# Designing a minibinder for fibroblast growth factor 1

The target is fibroblast growth factor 1 from Tenebrionidae.

Target sequence: MHGNAEWHGNQMQLYSETRYNLTIRGNGEVLGTQDSADSDSKLELTSAGDVSIVRIRGLESQLYLCFDPEGNLYGEADPDAEATVFEEHFQGSYTGFRSKAYPDWYVGIKKSGLAKNGKRTRWGQKAVKFLPRKRNFCS

Starting binder: QRELERRLAELNRRLAEAQDRVYAAKKVASSAASERTVRELIAVYLDLRAEVLAQPEAVIEAIERQ

Structure prediction before any mutation:
Amino acid sequence: MHGNAEWHGNQMQLYSETRYNLTIRGNGEVLGTQDSADSDSKLELTSAGDVSIVRIRGLESQLYLCFDPEGNLYGEADPDAEATVFEEHFQGSYTGFRSKAYPDWYVGIKKSGLAKNGKRTRWGQKAVKFLPRKRNFCS
Amino acid sequence: QRELERRLAELNRRLAEAQDRVYAAKKVASSAASERTVRELIAVYLDLRAEVLAQPEAVIEAIERQ
């Protein structure tokens, strides 16, 4: 089996323009952390059936990033839940993640480090802009 | 720093164009030849995505020094 050469695919941290790594805790809380070694900020993006269509999973927590109907981000254990699917959007040097189930909502981390409610997101806000930070999680 | 951000933004622009070409080609695909074209466009998209994923660490390091 191949070693570290395979990590470059879909394992990353998502670093917001508000300067947090997107984090999915084992208790389902979604938030930002500034500790780049935080294991709950180590993510895997997997294809959800089409180009740019992904699910986002915490490698440690094994929970999938999801929106509830009230617009709250949370970690979902069921990978087949429809609101776990996001479309990658690219603008400037940043990537955004738009919910497929709720097409007006974007994943966002506020300047406070709290998850932004999807009902208050729009493309263009700092909170919804991420740099995909490729990381070697082998240790 | 600003040069690294410009390069990443240019790669992102090309990636967004590749994404749009895949979606457009899929809308009209109706034959084996058109399906091969979709697969070729997906390959271009995936190559650009890999290149984009290789860029951000230097940008993030520069941001964190501010």

All structures and binding outcomes here are computed predictions, not laboratory measurements.

## I60T

Would I60T hurt how the binder sticks to the target?

Prediction: No, it likely has no real effect.

In the binder's third helix, I60 rests against target Y15, L131 and R133. The smaller, more polar threonine keeps Y15 and R133 but lets go of L131, suggesting that this contact is dispensable. The starting design remains the baseline, the best design so far, on which each mutant is built.

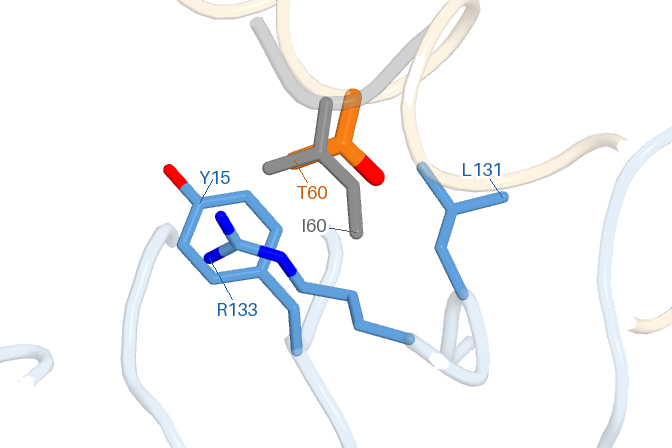
I60T beside target Y15, L131 and R133, with the old side chain in gray, the new one in orange and the target's residues in blue. Here and below, any dashes link polar atoms that lie close in one sampled model; the text counts only contacts that most of the models share.

## E57D

Say we engineer E57D into the binder. Is that a gain, a loss or no real change?

Prediction: No real change in binding.

Binder E57, also in the third helix, lies against target R133 and forms a salt bridge with it. Aspartate, one carbon shorter, gives up the packing but keeps the charge pairing, which appears sufficient in this design. The baseline keeps E57.

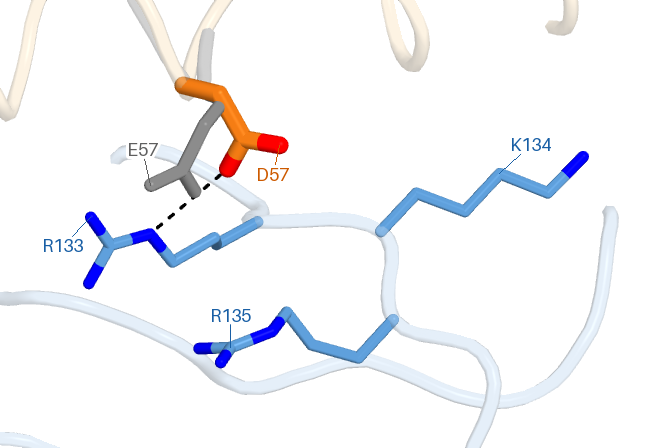
E57D with target R133, K134 and R135.

## A9G

Does binding rise after A9G?

Prediction: No, it stays flat.

A9, in the binder's first helix, sits against the target loop at G92 and S93. Glycine lacks alanine's methyl group and only grazes that loop, so the methyl seems to contribute little. The mutation is not kept.

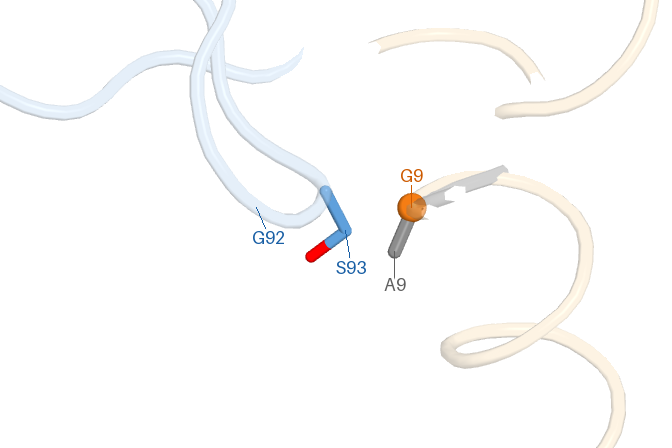
A9G next to target G92 and S93.

## A16T

Does A16T help or harm binding?

Prediction: Neither, really.

Farther along the first helix, binder A16 meets the ring of target F90. Threonine is larger, yet makes only glancing contact with it. Binder N12 and L15 also cover F90, which may explain the tolerance. The baseline is unchanged.

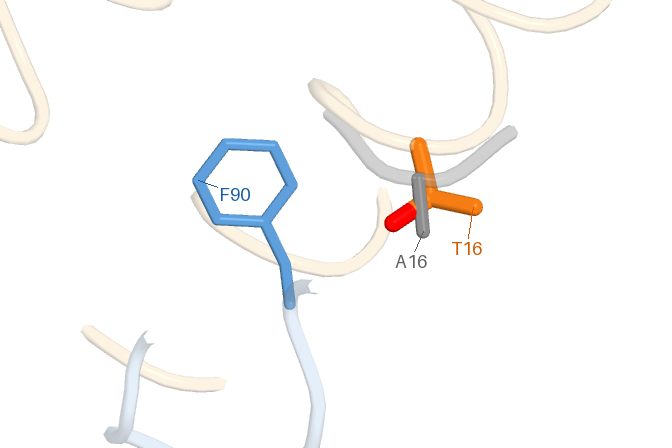
A16T near target F90.

## E64L

Should the E64L mutant be considered a downgrade from the baseline?

Prediction: No, it is an upgrade.

Near the end of the third helix, binder E64 touches target Y15 and makes a salt bridge with R133. Leucine gives up that bridge but nestles among target Y15, R19 and L131, and its backbone takes over a hydrogen bond to R19 from binder I63. I63 in turn gains contact with target S93 and L131. Covering this largely nonpolar patch seems worth more than the charge pair. E64L joins the baseline.

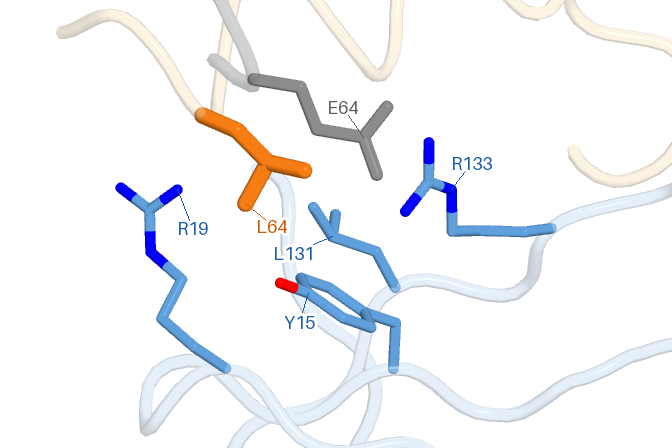
E64L among target Y15, R19, L131 and R133, with the old binder laid onto the new pose.

## L46N

Would L46N weaken the binder's hold?

Prediction: No, probably not to any real degree.

Neither leucine nor asparagine at this position in the second helix makes lasting contact with the target, which fits the indifference to a polar replacement. The baseline retains L46.

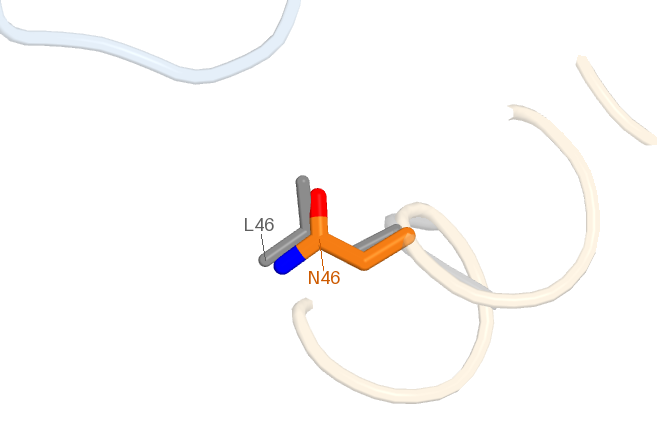
L46N, with no target residue close enough to be drawn.

## N12Q and K26N

Suppose we introduce N12Q and K26N together. Does binding gain, lose or hold steady?

Prediction: It suffers a large loss.

Both lie in the first helix. Binder N12 leans on target F90 and hydrogen bonds to the backbone of G92 and Y94. The longer glutamine stays on F90 but bonds instead to target T95 and the S93 backbone. Meanwhile, K26N removes the salt bridge to target D50, leaving no stable contact. Either the rearranged bonds or the missing charge could be responsible, and neither mutation is kept.

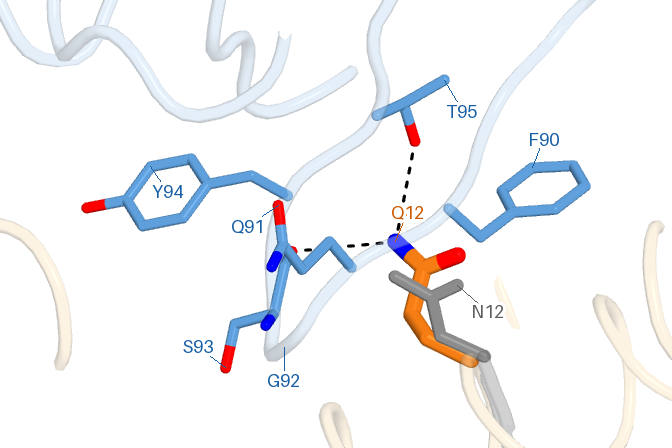
N12Q alongside target residues F90 through T95.

## Y23L and Y45W

Does binding improve with Y23L and Y45W?

Prediction: No, it falls.

Binder Y23, in the first helix, hydrogen bonds to target S52, E87 and the V51 backbone, whereas leucine merely touches V51. In the second helix, Y45W keeps contact with target V51 and S52 and reaches W7, but loses the hydrogen bond to E88. Removing the tyrosine hydroxyls plausibly costs more than the new packing repays, though the two effects cannot be separated. Both tyrosines stay.

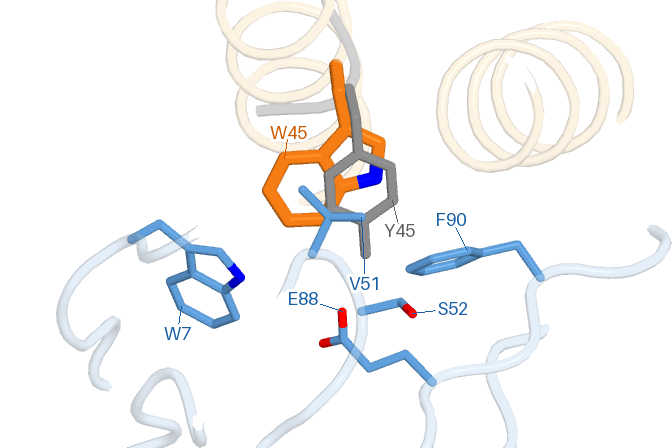
Y45W with target W7, V51, S52, E88 and F90.

## K26R

Is K26R helpful or harmful to binding?

Prediction: Harmful.

Like lysine, arginine at binder position 26 forms a salt bridge with target D50, and it adds some packing against that residue. These contacts do not explain the decline. The baseline keeps K26.

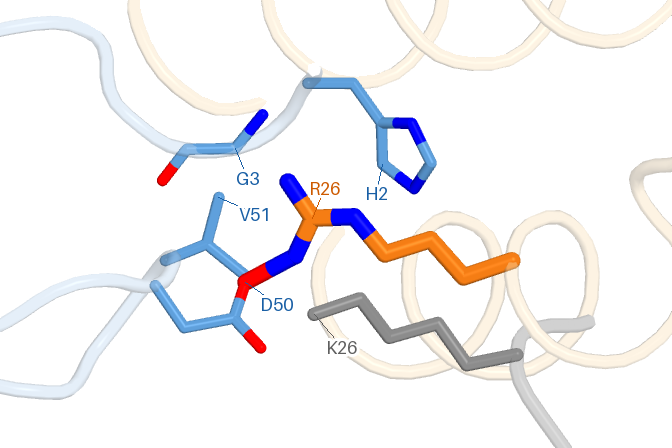
K26R near target H2, G3, D50 and V51.

## Y45R

Is the Y45R mutant a step down from the baseline?

Prediction: Yes, a large one.

Binder Y45 lays its ring against target V51 and S52 and hydrogen bonds to E88. Arginine makes a salt bridge with E88 and still reaches V51, but leaves S52. Elsewhere, binder N12 loses its bond to the target Y94 backbone. A flexible, charged chain seems a poor substitute for a ring that both packs and presents a hydroxyl. Y45 stays.

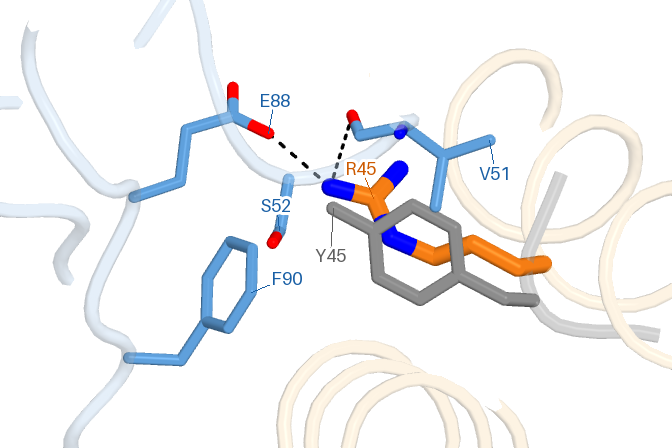
Y45R with target V51, S52, E88 and F90.

## E57D with L64 in place

Would E57D hurt binding now that the baseline carries L64?

Prediction: Yes, this time it is expected to hurt.

Both glutamate and aspartate form the salt bridge with target R133, so the contacts offer no clear cause. A mutation tolerated in one design need not be tolerated in the next. E57 is retained.

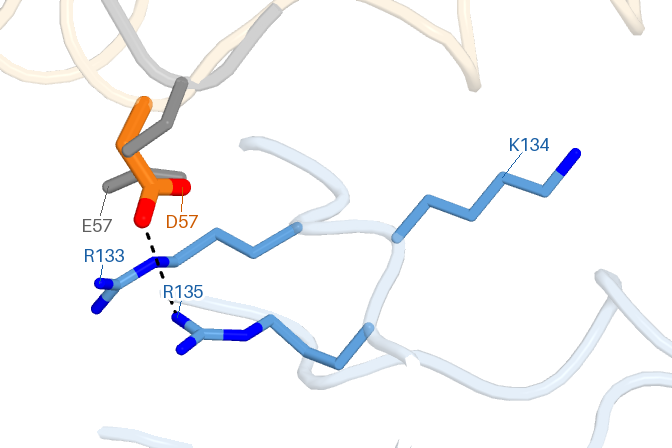
E57D beside target R133, K134 and R135.

## L8K

Say we put L8K into the binder. Is the result a gain, a loss or no real change?

Prediction: A gain in binding.

Early in the first helix, binder L8 rests on target S93. Lysine preserves that contact and adds a hydrogen bond to the S93 backbone. Its long carbon chain and terminal amine can supply both packing and a hydrogen bond donor, which likely suits this loop. L8K is carried forward.

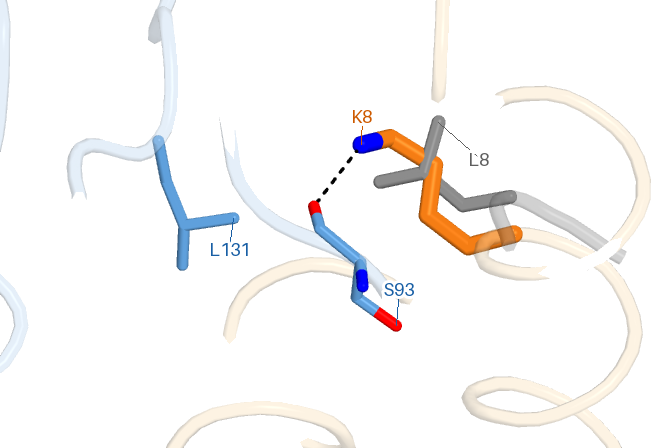
L8K next to target S93 and L131.

## L64Y

Does L64Y strengthen binding?

Prediction: No, binding falls sharply.

Tyrosine keeps the leucine's contacts with target Y15, R19 and L131, extends to S16, E17 and Y94, and hydrogen bonds to the backbone of Y15, S16 and E17. However, binder E5 loses a backbone hydrogen bond to target S93, and binder Y45 loses its bond to target S52. The bulky ring may shift how the whole binder sits, so a richer local contact is no guarantee. L64 remains.

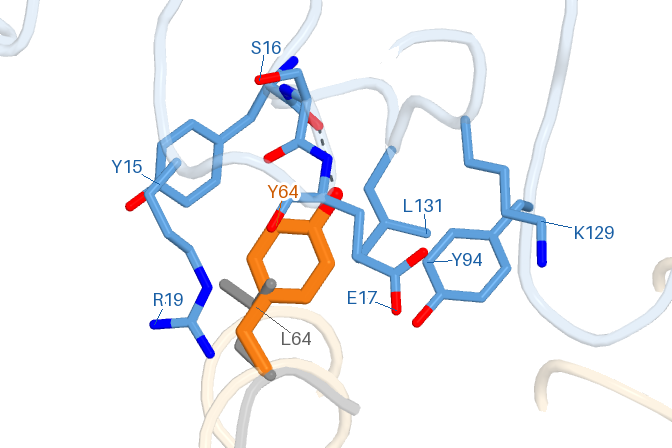
L64Y among target Y15, S16, E17, R19, Y94 and L131.

## L64V

Does L64V help the binder or harm it?

Prediction: It harms binding.

Valine still touches target Y15 and keeps the backbone hydrogen bond to R19, but no longer nestles against R19 or L131. Taken with the glutamate and tyrosine results, this suggests that the patch prefers a nonpolar side chain of leucine's size. The baseline is unchanged.

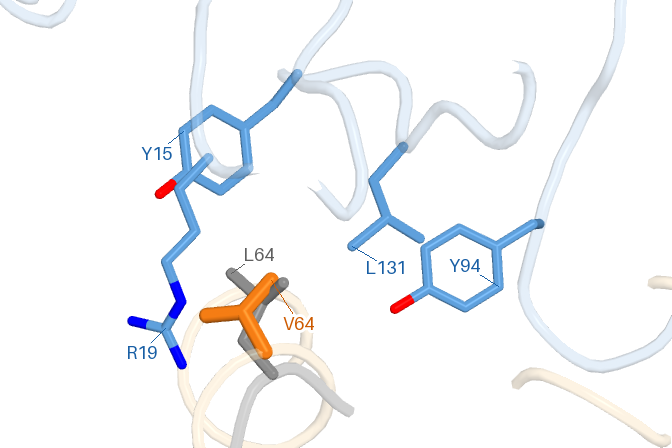
L64V with target Y15, R19, Y94 and L131.

## L53N and I60Q

Does the mutant with L53N and I60Q count as a downgrade?

Prediction: Yes, a severe downgrade.

Binder L53, in the second helix, covers target M12, P132 and K134. Asparagine abandons them and hydrogen bonds to target N10. I60Q keeps target R133 but loses L131. Because I60T shed that same contact harmlessly, the loss of nonpolar cover at position 53 is the likelier culprit, but this mutant cannot establish it. Neither mutation is adopted.

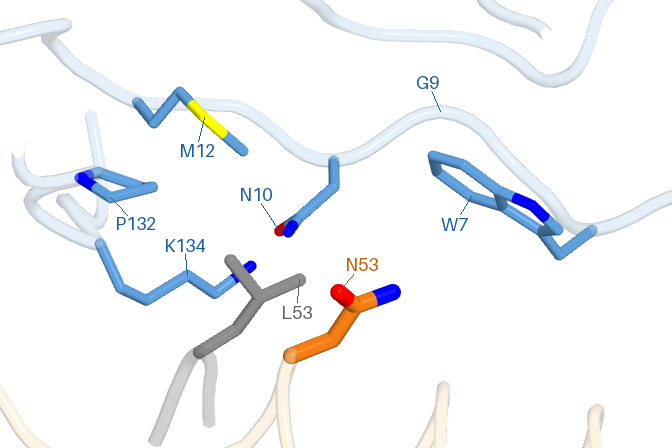
L53N near target N10, M12, P132 and K134.

## Q19R and I60V

Would Q19R and I60V together hurt the binder's grip?

Prediction: No, they should actually help.

In the first helix, binder Q19 hydrogen bonds to target S52 and the E88 backbone. Arginine loses those bonds and simply lies against S52. I60V keeps target R133 and releases L131. The contacts do not account for the gain. Arginine's charge might complement target E87 and E88, but no salt bridge appears, and neither mutation can be credited alone. Both enter the baseline.

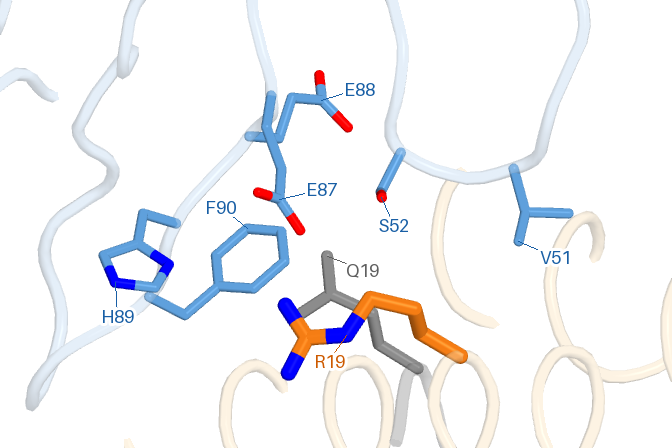
Q19R with target V51, S52, E87, E88 and F90.

## A50D and A58L

If we engineer in A50D and A58L, does binding gain, lose or stay put?

Prediction: It loses heavily.

Binder position 50, in the second helix, has no persistent target contact as alanine or aspartate. In the third helix, A58L turns a noncontacting residue into one that touches target L131 and bonds through its backbone to R133. Binder N12 loses its bond to the target S93 backbone. The pair may disturb the binder's helices or their placement, though the cause is uncertain. Both alanines stay.

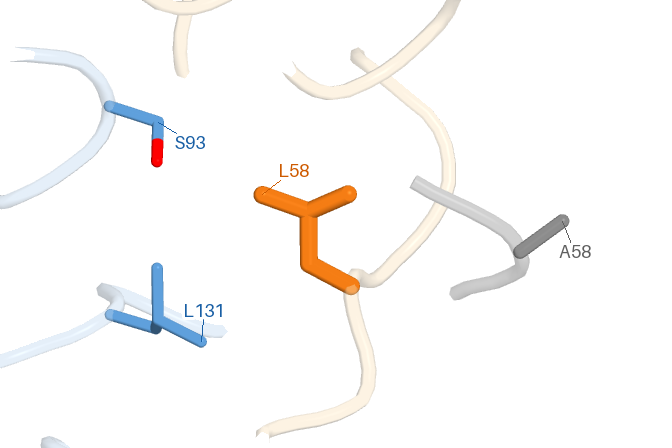
A58L near target S93 and L131, with the old binder laid onto the new pose.

## K8L and L46N

Does binding rise with K8L and L46N?

Prediction: No, it drops.

Leucine at binder position 8 still touches target S93 but cannot make lysine's hydrogen bond to its backbone. Binder N12 also loses its bond to the target Y94 backbone. Position 46 again stays clear of the target. Since L46N was neutral in an earlier design and L8K was favorable, K8L is the probable cause. The baseline stands.

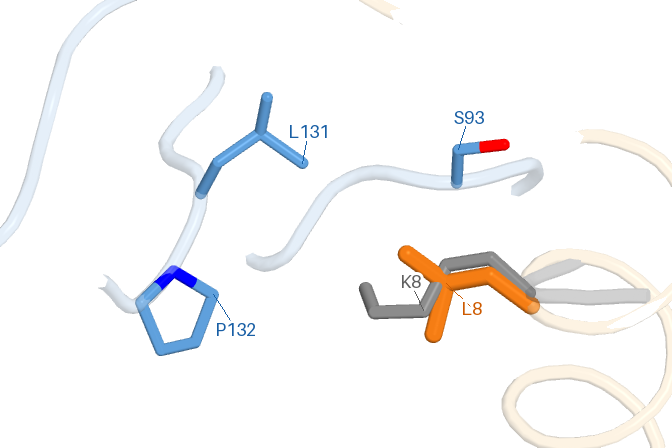
K8L beside target S93, L131 and P132.

## The best design

The best design carries L8K, Q19R, I60V and E64L. It is predicted to bind far better than the starting design, and its interface is modelled with confidence.

Final sequence: QRELERRKAELNRRLAEARDRVYAAKKVASSAASERTVRELIAVYLDLRAEVLAQPEAVVEAILRQ

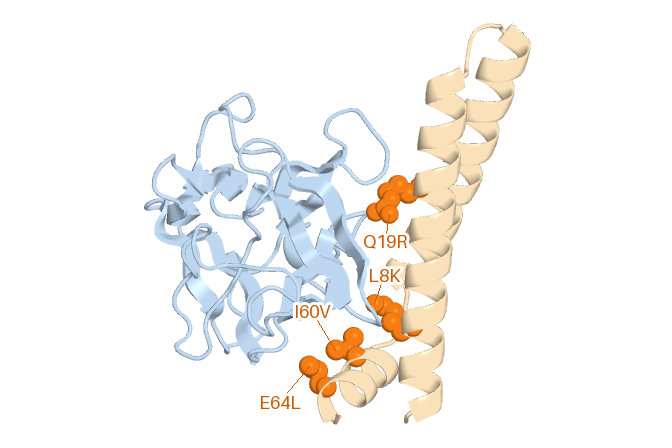
The whole final complex, with the target in pale blue, the binder in pale orange and the side chains that differ from the start as orange spheres.

## What this target wants

At the target's Y15, R19 and L131 patch, the predictions favor leucine at binder position 64, supported by I63. Along the target's G92 to Y94 loop, they favor hydrogen bonds to the backbone from binder K8 and N12, with L15 covering target F90.

Around target V51, S52 and E88, they favor binder Y45 and Y23, whose rings and hydroxyls offer both packing and hydrogen bonds. Binder K26 pairs with target D50, R49 with target E88, and E57 with target R133, while nonpolar L53 covers target M12 and P132. The evidence for N12, Y23 and L53 comes only from paired mutations, as does that for binder R19 and V60. I63, L15 and R49 are untested.

The predictions tolerate A9G, A16T, L46N and I60T in the designs where each appears alone. They argue against valine, tyrosine or glutamate at binder position 64, arginine at 45, and the A50D and A58L pair. Even the charge-preserving swaps K26R and E57D can lower predicted binding.